Mutations in a minibinder against Cupin

The target is Cupin, from the Terrabacteria group.

Target sequence: MPIYDQESLEPKEIHPGVKVRIMHGENIMMMLVDISPGATVPTHTHENEQAGRVLSGSFKLVIDGKEHDLKEGDHYMIPSNVPHSAHGTSSNSLALDIFSPPREDYKKL

Starting binder sequence: MTEKLKELIRLYDLYMWAKEDKKQFKKNFKESLLDKIENPSNHTKKEVNQVFENFEKQLAYFEEEMEKTMKDIKKLVQ

Computed backbone of the complex, before any changes:
Amino acid sequence: MPIYDQESLEPKEIHPGVKVRIMHGENIMMMLVDISPGATVPTHTHENEQAGRVLSGSFKLVIDGKEHDLKEGDHYMIPSNVPHSAHGTSSNSLALDIFSPPREDYKKL
Amino acid sequence: MTEKLKELIRLYDLYMWAKEDKKQFKKNFKESLLDKIENPSNHTKKEVNQVFENFEKQLAYFEEEMEKTMKDIKKLVQ
């Protein structure tokens, strides 16, 4: 399916207060990430390179132990196998994350 | 390094990551509550209820992750 409308994608909760919507081809995955106030994406690693952009709201991104306060319009790059976590603020936030290669664990969500 | 030592390092990282995530989560939750107290008109009842719901679930997640990881460490070193 080459076109995704936001209402046709069913969000899946991967952690309490963290919901994702997945779109992927063979070599690239896009993921919309909704972070509820105060919610946390726990620290993890993956071999996939990750890029992203904050579409609305704000959250704290911790990359290799270093904290970055991100707001709407900010972009980030997370190299392969670098530990990172994300922490919600006082309001909802939305980010677009891109992975290459696609995350296999997320293809079946 | 041996495979056993590599696994111990991996488990140590998982344990310490969960511990630090829990600390950061508690800080963020407190900050979120203070914002709701100071800016009550900016938040719906549904948003406030969701924050409390997420707190209990998230705290349980970190506690369980630390407990599971420590059990795995103990099993590996026996």

All structures and binding outcomes here are computed predictions, with no experimental measurements behind them.

1. Does the binder mutation Asp21Tyr affect binding to the target? Prediction: It seems to, with binding far weaker than that of the starting design. In helix 1, Asp21 rests against target Pro42 and Thr43 and hydrogen-bonds to both the backbone and side chain of Thr43. The mutant cannot be placed reliably on the target, but a bulky ring plausibly fits this small polar site poorly.

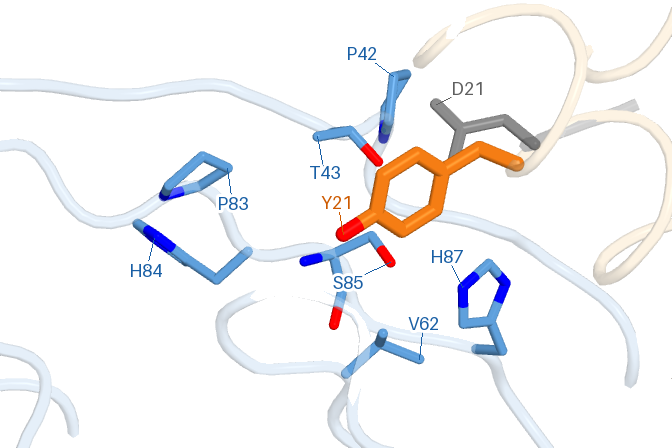
Asp21Tyr, overlaid on the earlier pose, with the old side chain gray, the new one orange, and target residues including Pro42 and Thr43 blue. The close-ups each come from a single predicted structure, whose polar contacts are dashed; the text goes by what most predictions agree on, which may be fewer bonds.

2. Do Asp21Asn, Asn28Gln and Asn54Thr bring about stronger binding than the starting design's? Prediction: No, binding weakens. Binder Asn28 in helix 1 and Asn54 in helix 2 only graze the target, so removing the charge from the hydrogen-bonded Asp21 is a reasonable suspect. With no dependable model of the complex, the mutations cannot be disentangled.

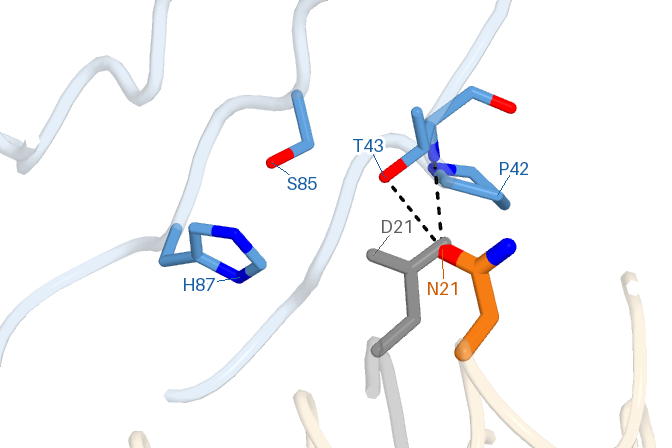
Asp21Asn beside target Pro42, Thr43, Ser85 and His87.

3. Does a mutant with Asn28Leu, Glu47Gln and Asn54Tyr lose or gain affinity? Prediction: It loses affinity relative to the start. The original binder residues make only glancing contacts: Asn28 near target Lys60, Glu47 in helix 2 near target Asn92, and Asn54 near target Ser36 and Pro37. The mutant's placement is uncertain, and these contacts do not explain the loss.

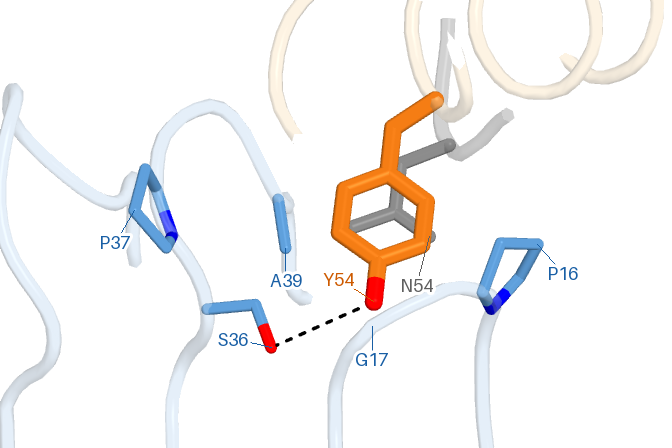
Asn54Tyr near target Pro16, Ser36 and Pro37.

4. If Asp21Arg, Asn28Gln and Phe62Asp were the only differences from the start, would binding remain the same? Prediction: No, it would decrease sharply. A long positive side chain replaces the partner of target Thr43, and an acid replaces the helix 2 ring lying against target Thr40 and Pro42. Either could be costly, though no reliable bound structure emerges.

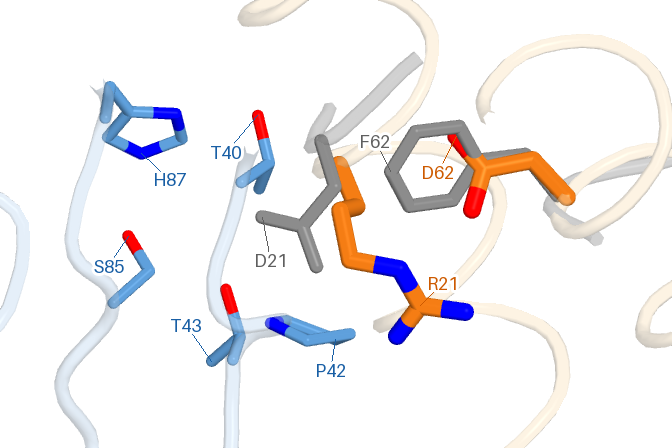
Asp21Arg and Phe62Asp with target Thr40, Pro42 and Thr43.

5. Do Asp21Ser and Gln24His affect how the binder binds? Prediction: They seem to, weakening binding greatly. Serine may be too short to reach target Thr43 as aspartate does, while histidine alters the helix 1 residue that leans on target His87. The mutant has no trustworthy pose in which to check either idea.

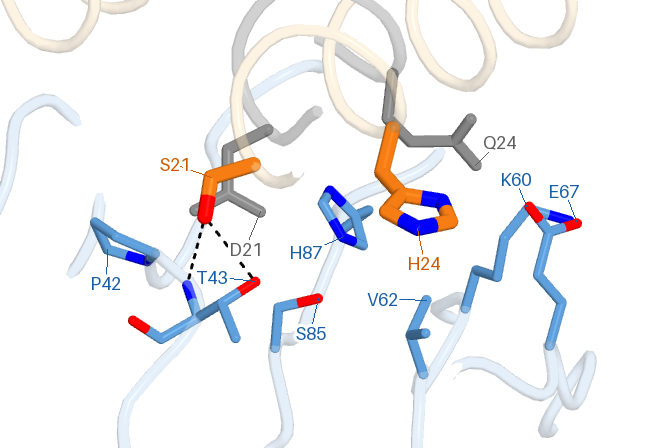
Asp21Ser and Gln24His with target Thr43, Lys60 and His87.

6. Do Asp21Thr, Phe25Asp and Lys57Arg strengthen binding? Prediction: No, binding is much weaker, and the start remains the best design so far. Besides replacing Asp21, the mutant puts a charge where binder Phe25 skims target Gly38 and Thr40, and changes the helix 2 lysine resting on target Pro16. Its bound position is unresolved, as is each mutation's share of the loss.

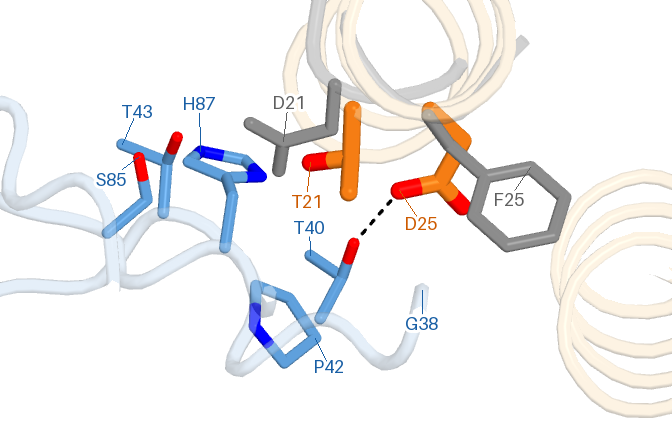
Asp21Thr and Phe25Asp with target Gly38, Thr40 and Thr43.

7. Is affinity lost or gained with Gln24Leu, Lys27Arg and Gln58His? Prediction: It is gained, and all three mutations carry forward. Binder Leu24 keeps the contact with target His87 and also reaches target Lys60 and Glu67. Binder Arg27 remains near the positive Lys60 but adds a salt bridge to Glu67. In helix 2, His58 retains the backbone hydrogen bonds to target Pro16 and Thr40 and adds packing against target Ala39. Binder Asn54 also gains a hydrogen bond to target Ser36. Broader packing and charge pairing may both contribute.

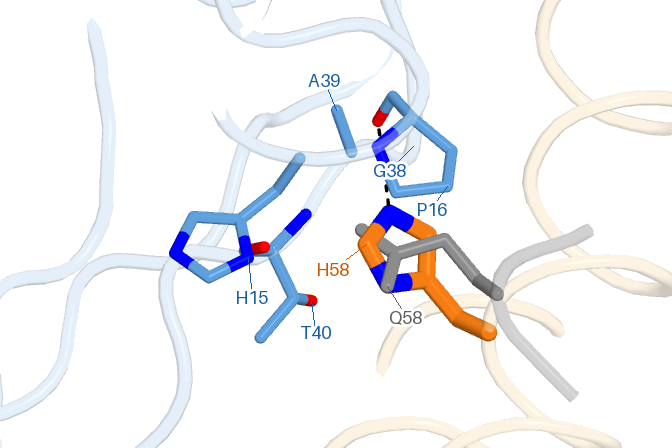
Gln58His among target Pro16, Ala39 and Thr40.

8. If Phe25Leu were the only difference from the best design so far, would binding stay the same? Prediction: No, it would increase greatly, and Leu25 is kept. Both side chains at this helix 1 position merely brush target Gly38 and Thr40, so the contacts do not explain the gain. Perhaps the smaller hydrophobic residue lets the helices settle more comfortably.

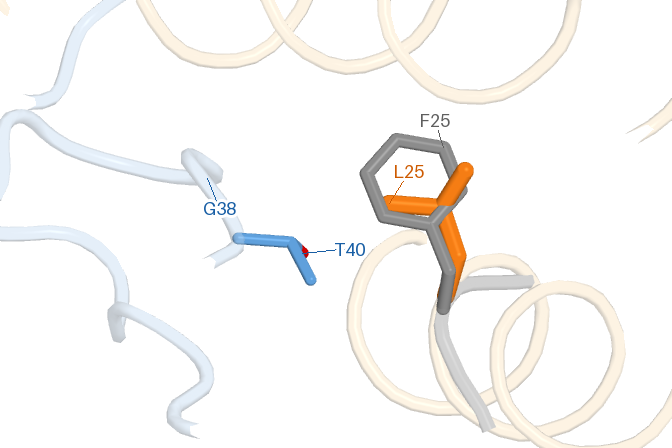
Phe25Leu near target Gly38 and Thr40.

9. Does Phe55Asn affect binding? Prediction: It doesn't appear to, and Phe55 stays. Either residue at this helix 2 position hardly reaches target Gly38, which may be why such different chemistry is tolerated. An added contact between binder His43 and target Ser90 brings no evident benefit.

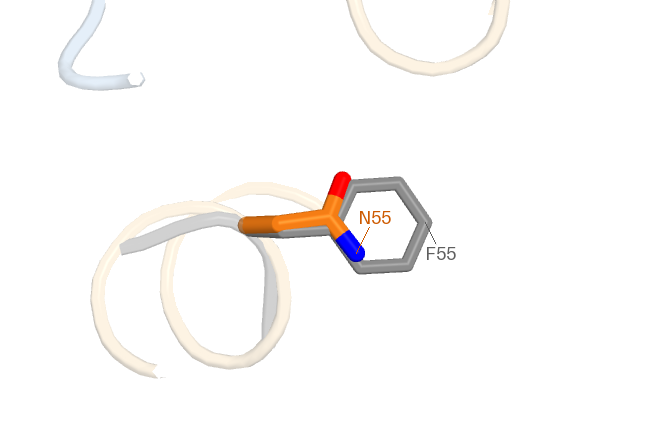
Phe55Asn, with no target residue close enough to be drawn.

10. Does Asp21Gln give stronger binding than the best design so far? Prediction: No, binding weakens greatly. Glutamine still makes both hydrogen bonds to target Thr43, but binder Trp17 trades its packing against target Thr43, Thr45 and Pro83 for contact with target Pro42 and a bond to the Thr43 backbone. Aspartate's short reach and charge may therefore matter beyond the hydrogen bonds themselves.

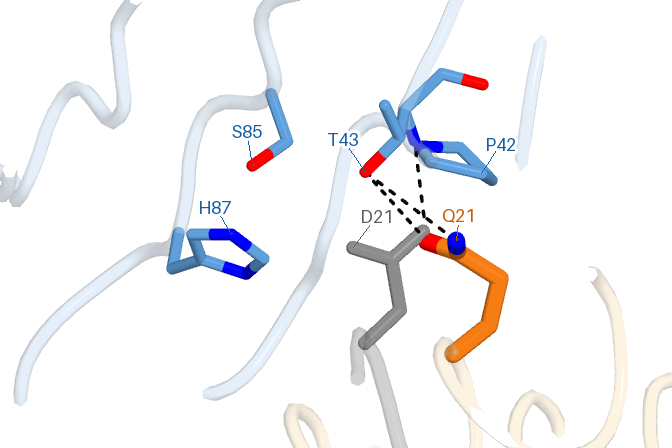
Asp21Gln beside target Pro42 and Thr43.

11. Does the mutant with Gln50Met and His58Leu lose or gain affinity? Prediction: It loses a great deal. In helix 2, Gln50 lies against target Pro37, while His58 bonds to the backbone of target Pro16 and Thr40. Leucine's side chain cannot make those bonds, a plausible cause, although the mutant's pose is uncertain and methionine may contribute.

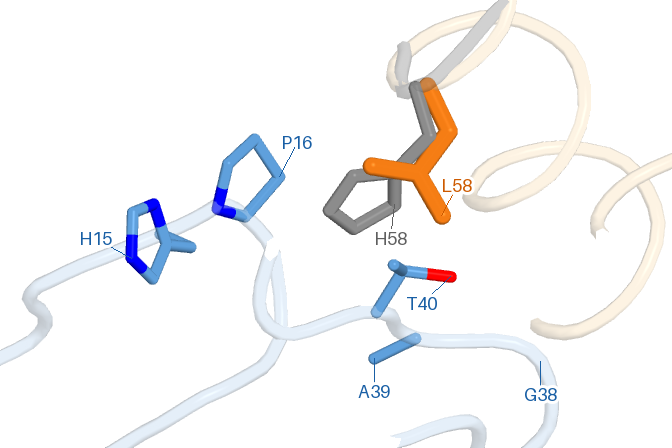
His58Leu, overlaid on the earlier pose, with target Pro16, Ala39 and Thr40.

12. With Trp17Leu and Glu47Gln as the only differences, would binding hold steady? Prediction: No, it would fall steeply. In helix 1, the broad Trp17 ring spans target Thr43, Thr45 and Pro83, whereas leucine reaches only Thr43. Binder Gln47 still meets target Pro37 and adds target Ser91. Binder Asn28 gains a hydrogen bond to target Lys60, but binder Asp35 loses its bond to target Ser90, and binder Phe62 its contact with target Thr40. The lost ring surface is a likely cost.

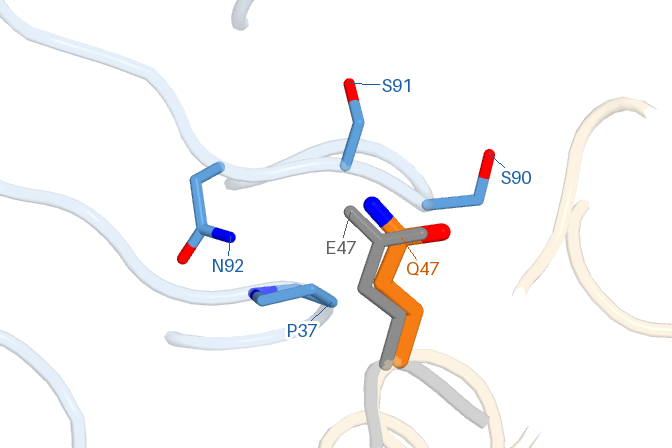
Glu47Gln with target Pro37, Ser90, Ser91 and Asn92.

13. Do His43Leu, Glu47Ser and His58Asn change binding? Prediction: They seem to, and it weakens. Leu43, in the binder's loop, has no lasting target contact, and Ser47 scarcely reaches target Pro37. Binder Asn58 bonds to target His15 and the Pro16 backbone, but lacks histidine's packing and its bond to target Thr40. New contacts from binder Ser32, Asp35 and Lys36 to target Ser90 apparently do not compensate.

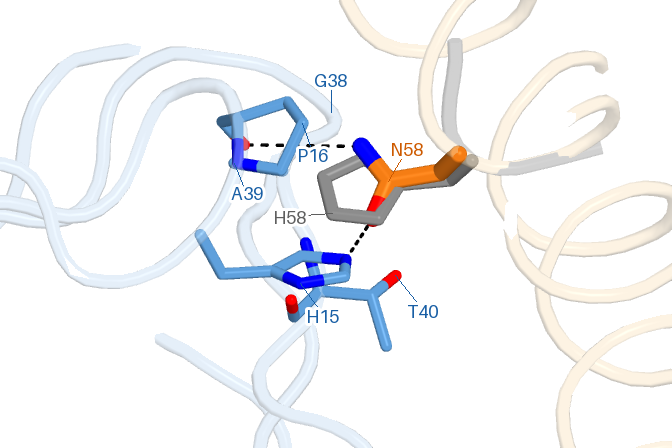
His58Asn among target His15, Pro16 and Thr40.

14. Does His58Gln bring about stronger binding? Prediction: No, it becomes far weaker. Glutamine, the starting residue, preserves histidine's contacts and even adds a bond to the side chain of target Thr40; only binder Asn54's packing against target Gly38 disappears. The contacts hardly explain so large a drop, though a rigid ring may hold this site better than a flexible amide. The reversal suggests that His58 contributes to the gain in mutant 7.

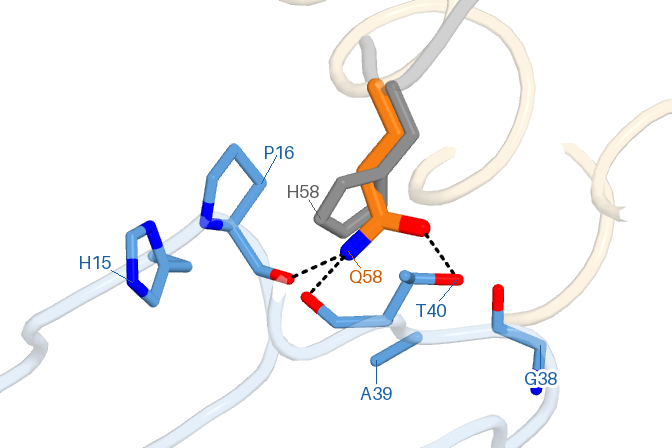
His58Gln with target Pro16, Gly38, Ala39 and Thr40.

15. Does Glu47Gln alone cost or add affinity? Prediction: Neither, and Glu47 stays. As in mutant 12, glutamine touches target Pro37 and Ser91, and binder Asp35 loses its bond to target Ser90. Because these changes appear harmless here, Trp17Leu is the probable cause of that earlier predicted loss.

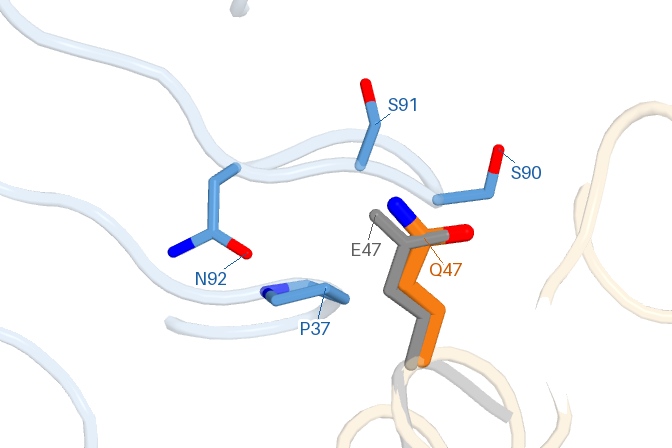
Glu47Gln beside target Pro37 and Ser91.

16. If Ser32Asn, Gln50Asp and His58Asn were the only differences, would binding remain the same? Prediction: Yes, roughly, and none is kept. In helix 1, Asn32 turns a faint contact into backbone hydrogen bonds with target Gly88 and Ser90 and packing against target Thr89 and Ser90. Binder Asp50 still meets target Pro37, while Asn58 bonds only to target His15. Gains at position 32 may offset losses at 58, but no mutant tests Asn32 alone.

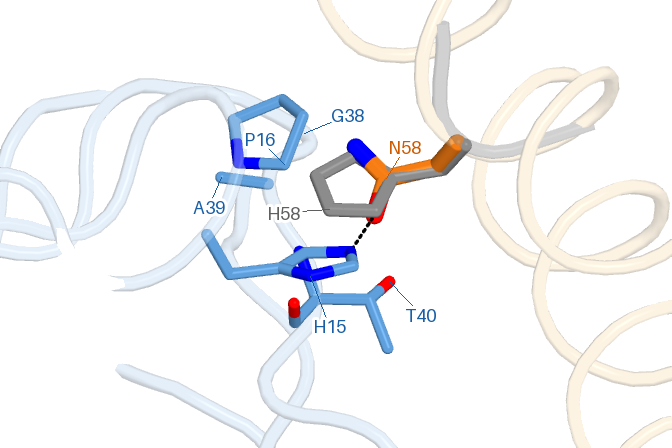
His58Asn near target His15, Pro16, Ala39 and Thr40.

17. Do Lys36Ile and Phe62Tyr affect binding? Prediction: They seem to, improving it, and both carry forward. Binder Tyr62 keeps a ring against target Pro42 and replaces packing on target Thr40 with a hydrogen bond, a good match for its added hydroxyl. Ile36 in helix 1, like lysine, only grazes target Ser90, but binder Ser32 and His43 now rest against that serine, and His43 bonds to its backbone. Either mutation could account for the gain.

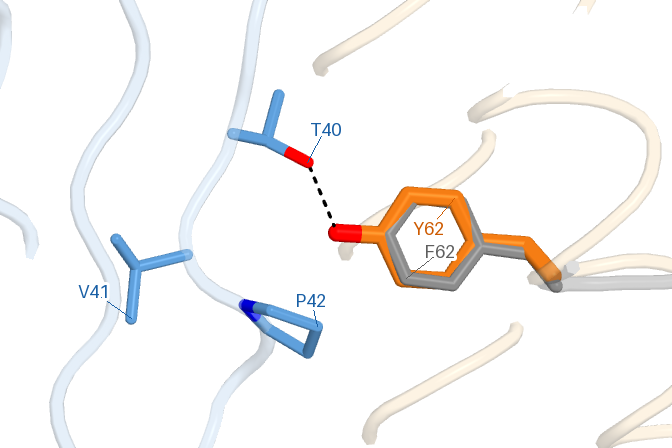
Phe62Tyr with target Thr40, Val41 and Pro42.

18. Do Gln50Glu and His58Lys give stronger binding than the best design so far? Prediction: No, binding is much weaker. Binder Glu50 maintains contact with target Pro37. Lys58 holds on to target Thr40 but loses target Pro16 and Ala39, suggesting that a flexible, charged chain bridges these loops poorly. A new contact between binder Val51 and target Ser90 seems insufficient to compensate.

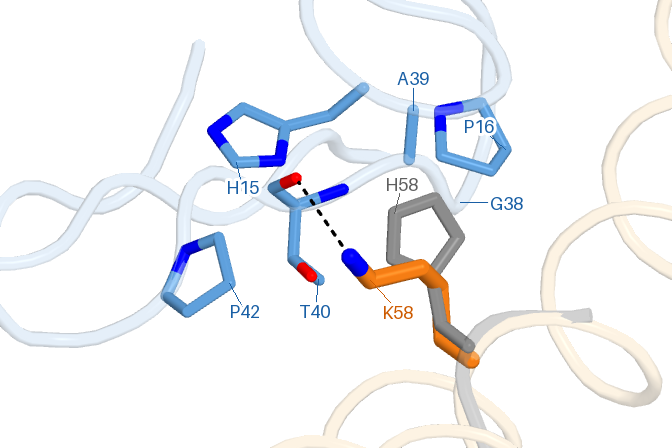
His58Lys among target Pro16, Ala39 and Thr40.

19. Does the mutant with Asp21Ala and Val51Ser lose or gain affinity? Prediction: It loses affinity. Alanine cannot make the side-chain hydrogen bonds to target Thr43, and binder Trp17 slips off target Thr45. In helix 2, serine only skims target Pro37, where valine sits snugly. Both polar and hydrophobic losses may contribute.

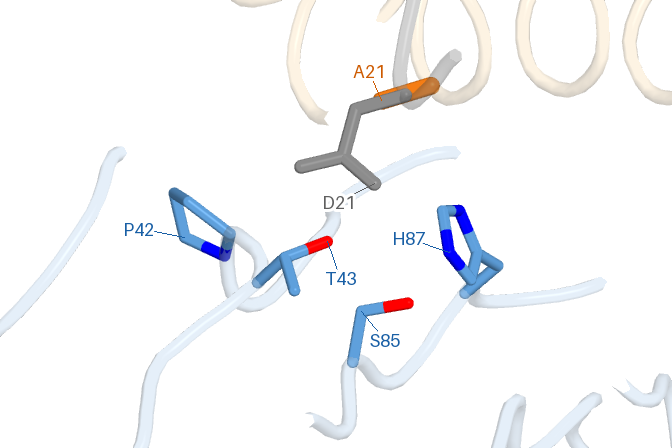
Asp21Ala with target Pro42, Thr43 and His87.

The best design overall is mutant 17, which carries Gln24Leu, Phe25Leu, Lys27Arg, Lys36Ile, Gln58His and Phe62Tyr. It is predicted to bind far better than the start, with a confidently modelled interface.

Final binder sequence: MTEKLKELIRLYDLYMWAKEDKKLLKRNFKESLLDIIENPSNHTKKEVNQVFENFEKHLAYYEEEMEKTMKDIKKLVQ

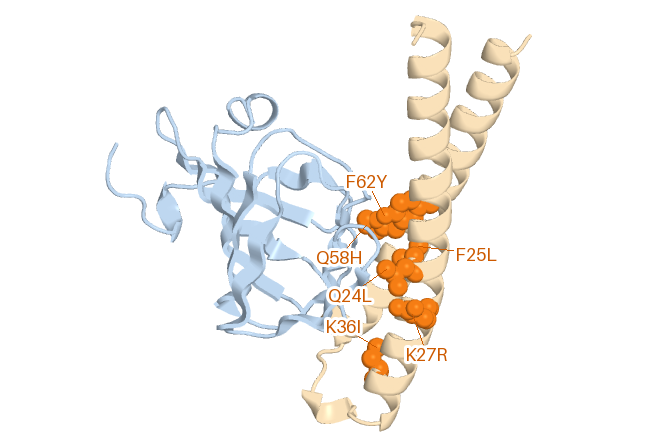
The final complex, with the target pale blue, the binder pale orange and side chains that differ from the start as orange spheres.

What, then, does this target want from a binder? In helix 1, the predictions favor aspartate at 21, bonded to target Thr43, beside a broad tryptophan at 17 covering target Thr43, Thr45 and Pro83. They strongly favor leucine over phenylalanine at 25, despite its scant contact. Leucine at 24 against target Lys60 and His87, and arginine at 27 paired with target Glu67, have support only as part of a group.

In helix 2, the predictions favor histidine at 58, bridging target Pro16 and Thr40, and tyrosine at 62, meeting target Thr40 and Pro42, although tyrosine is tested only alongside Ile36. Binder residues 47, 50, 51 and 54 surround target Pro37, while 32, 35 and 43 engage target Ser90. Glutamine at 47 and asparagine at 55 appear tolerated.

The predictions argue against shrinking binder Trp17 or replacing Asp21 or His58. Every mutant lacking Asp21 fares worse, and replacing His58 breaks even only once, with new contacts elsewhere. At both positions, glutamine preserves the hydrogen bonds yet is predicted to bind far more weakly, so keeping those bonds is not enough.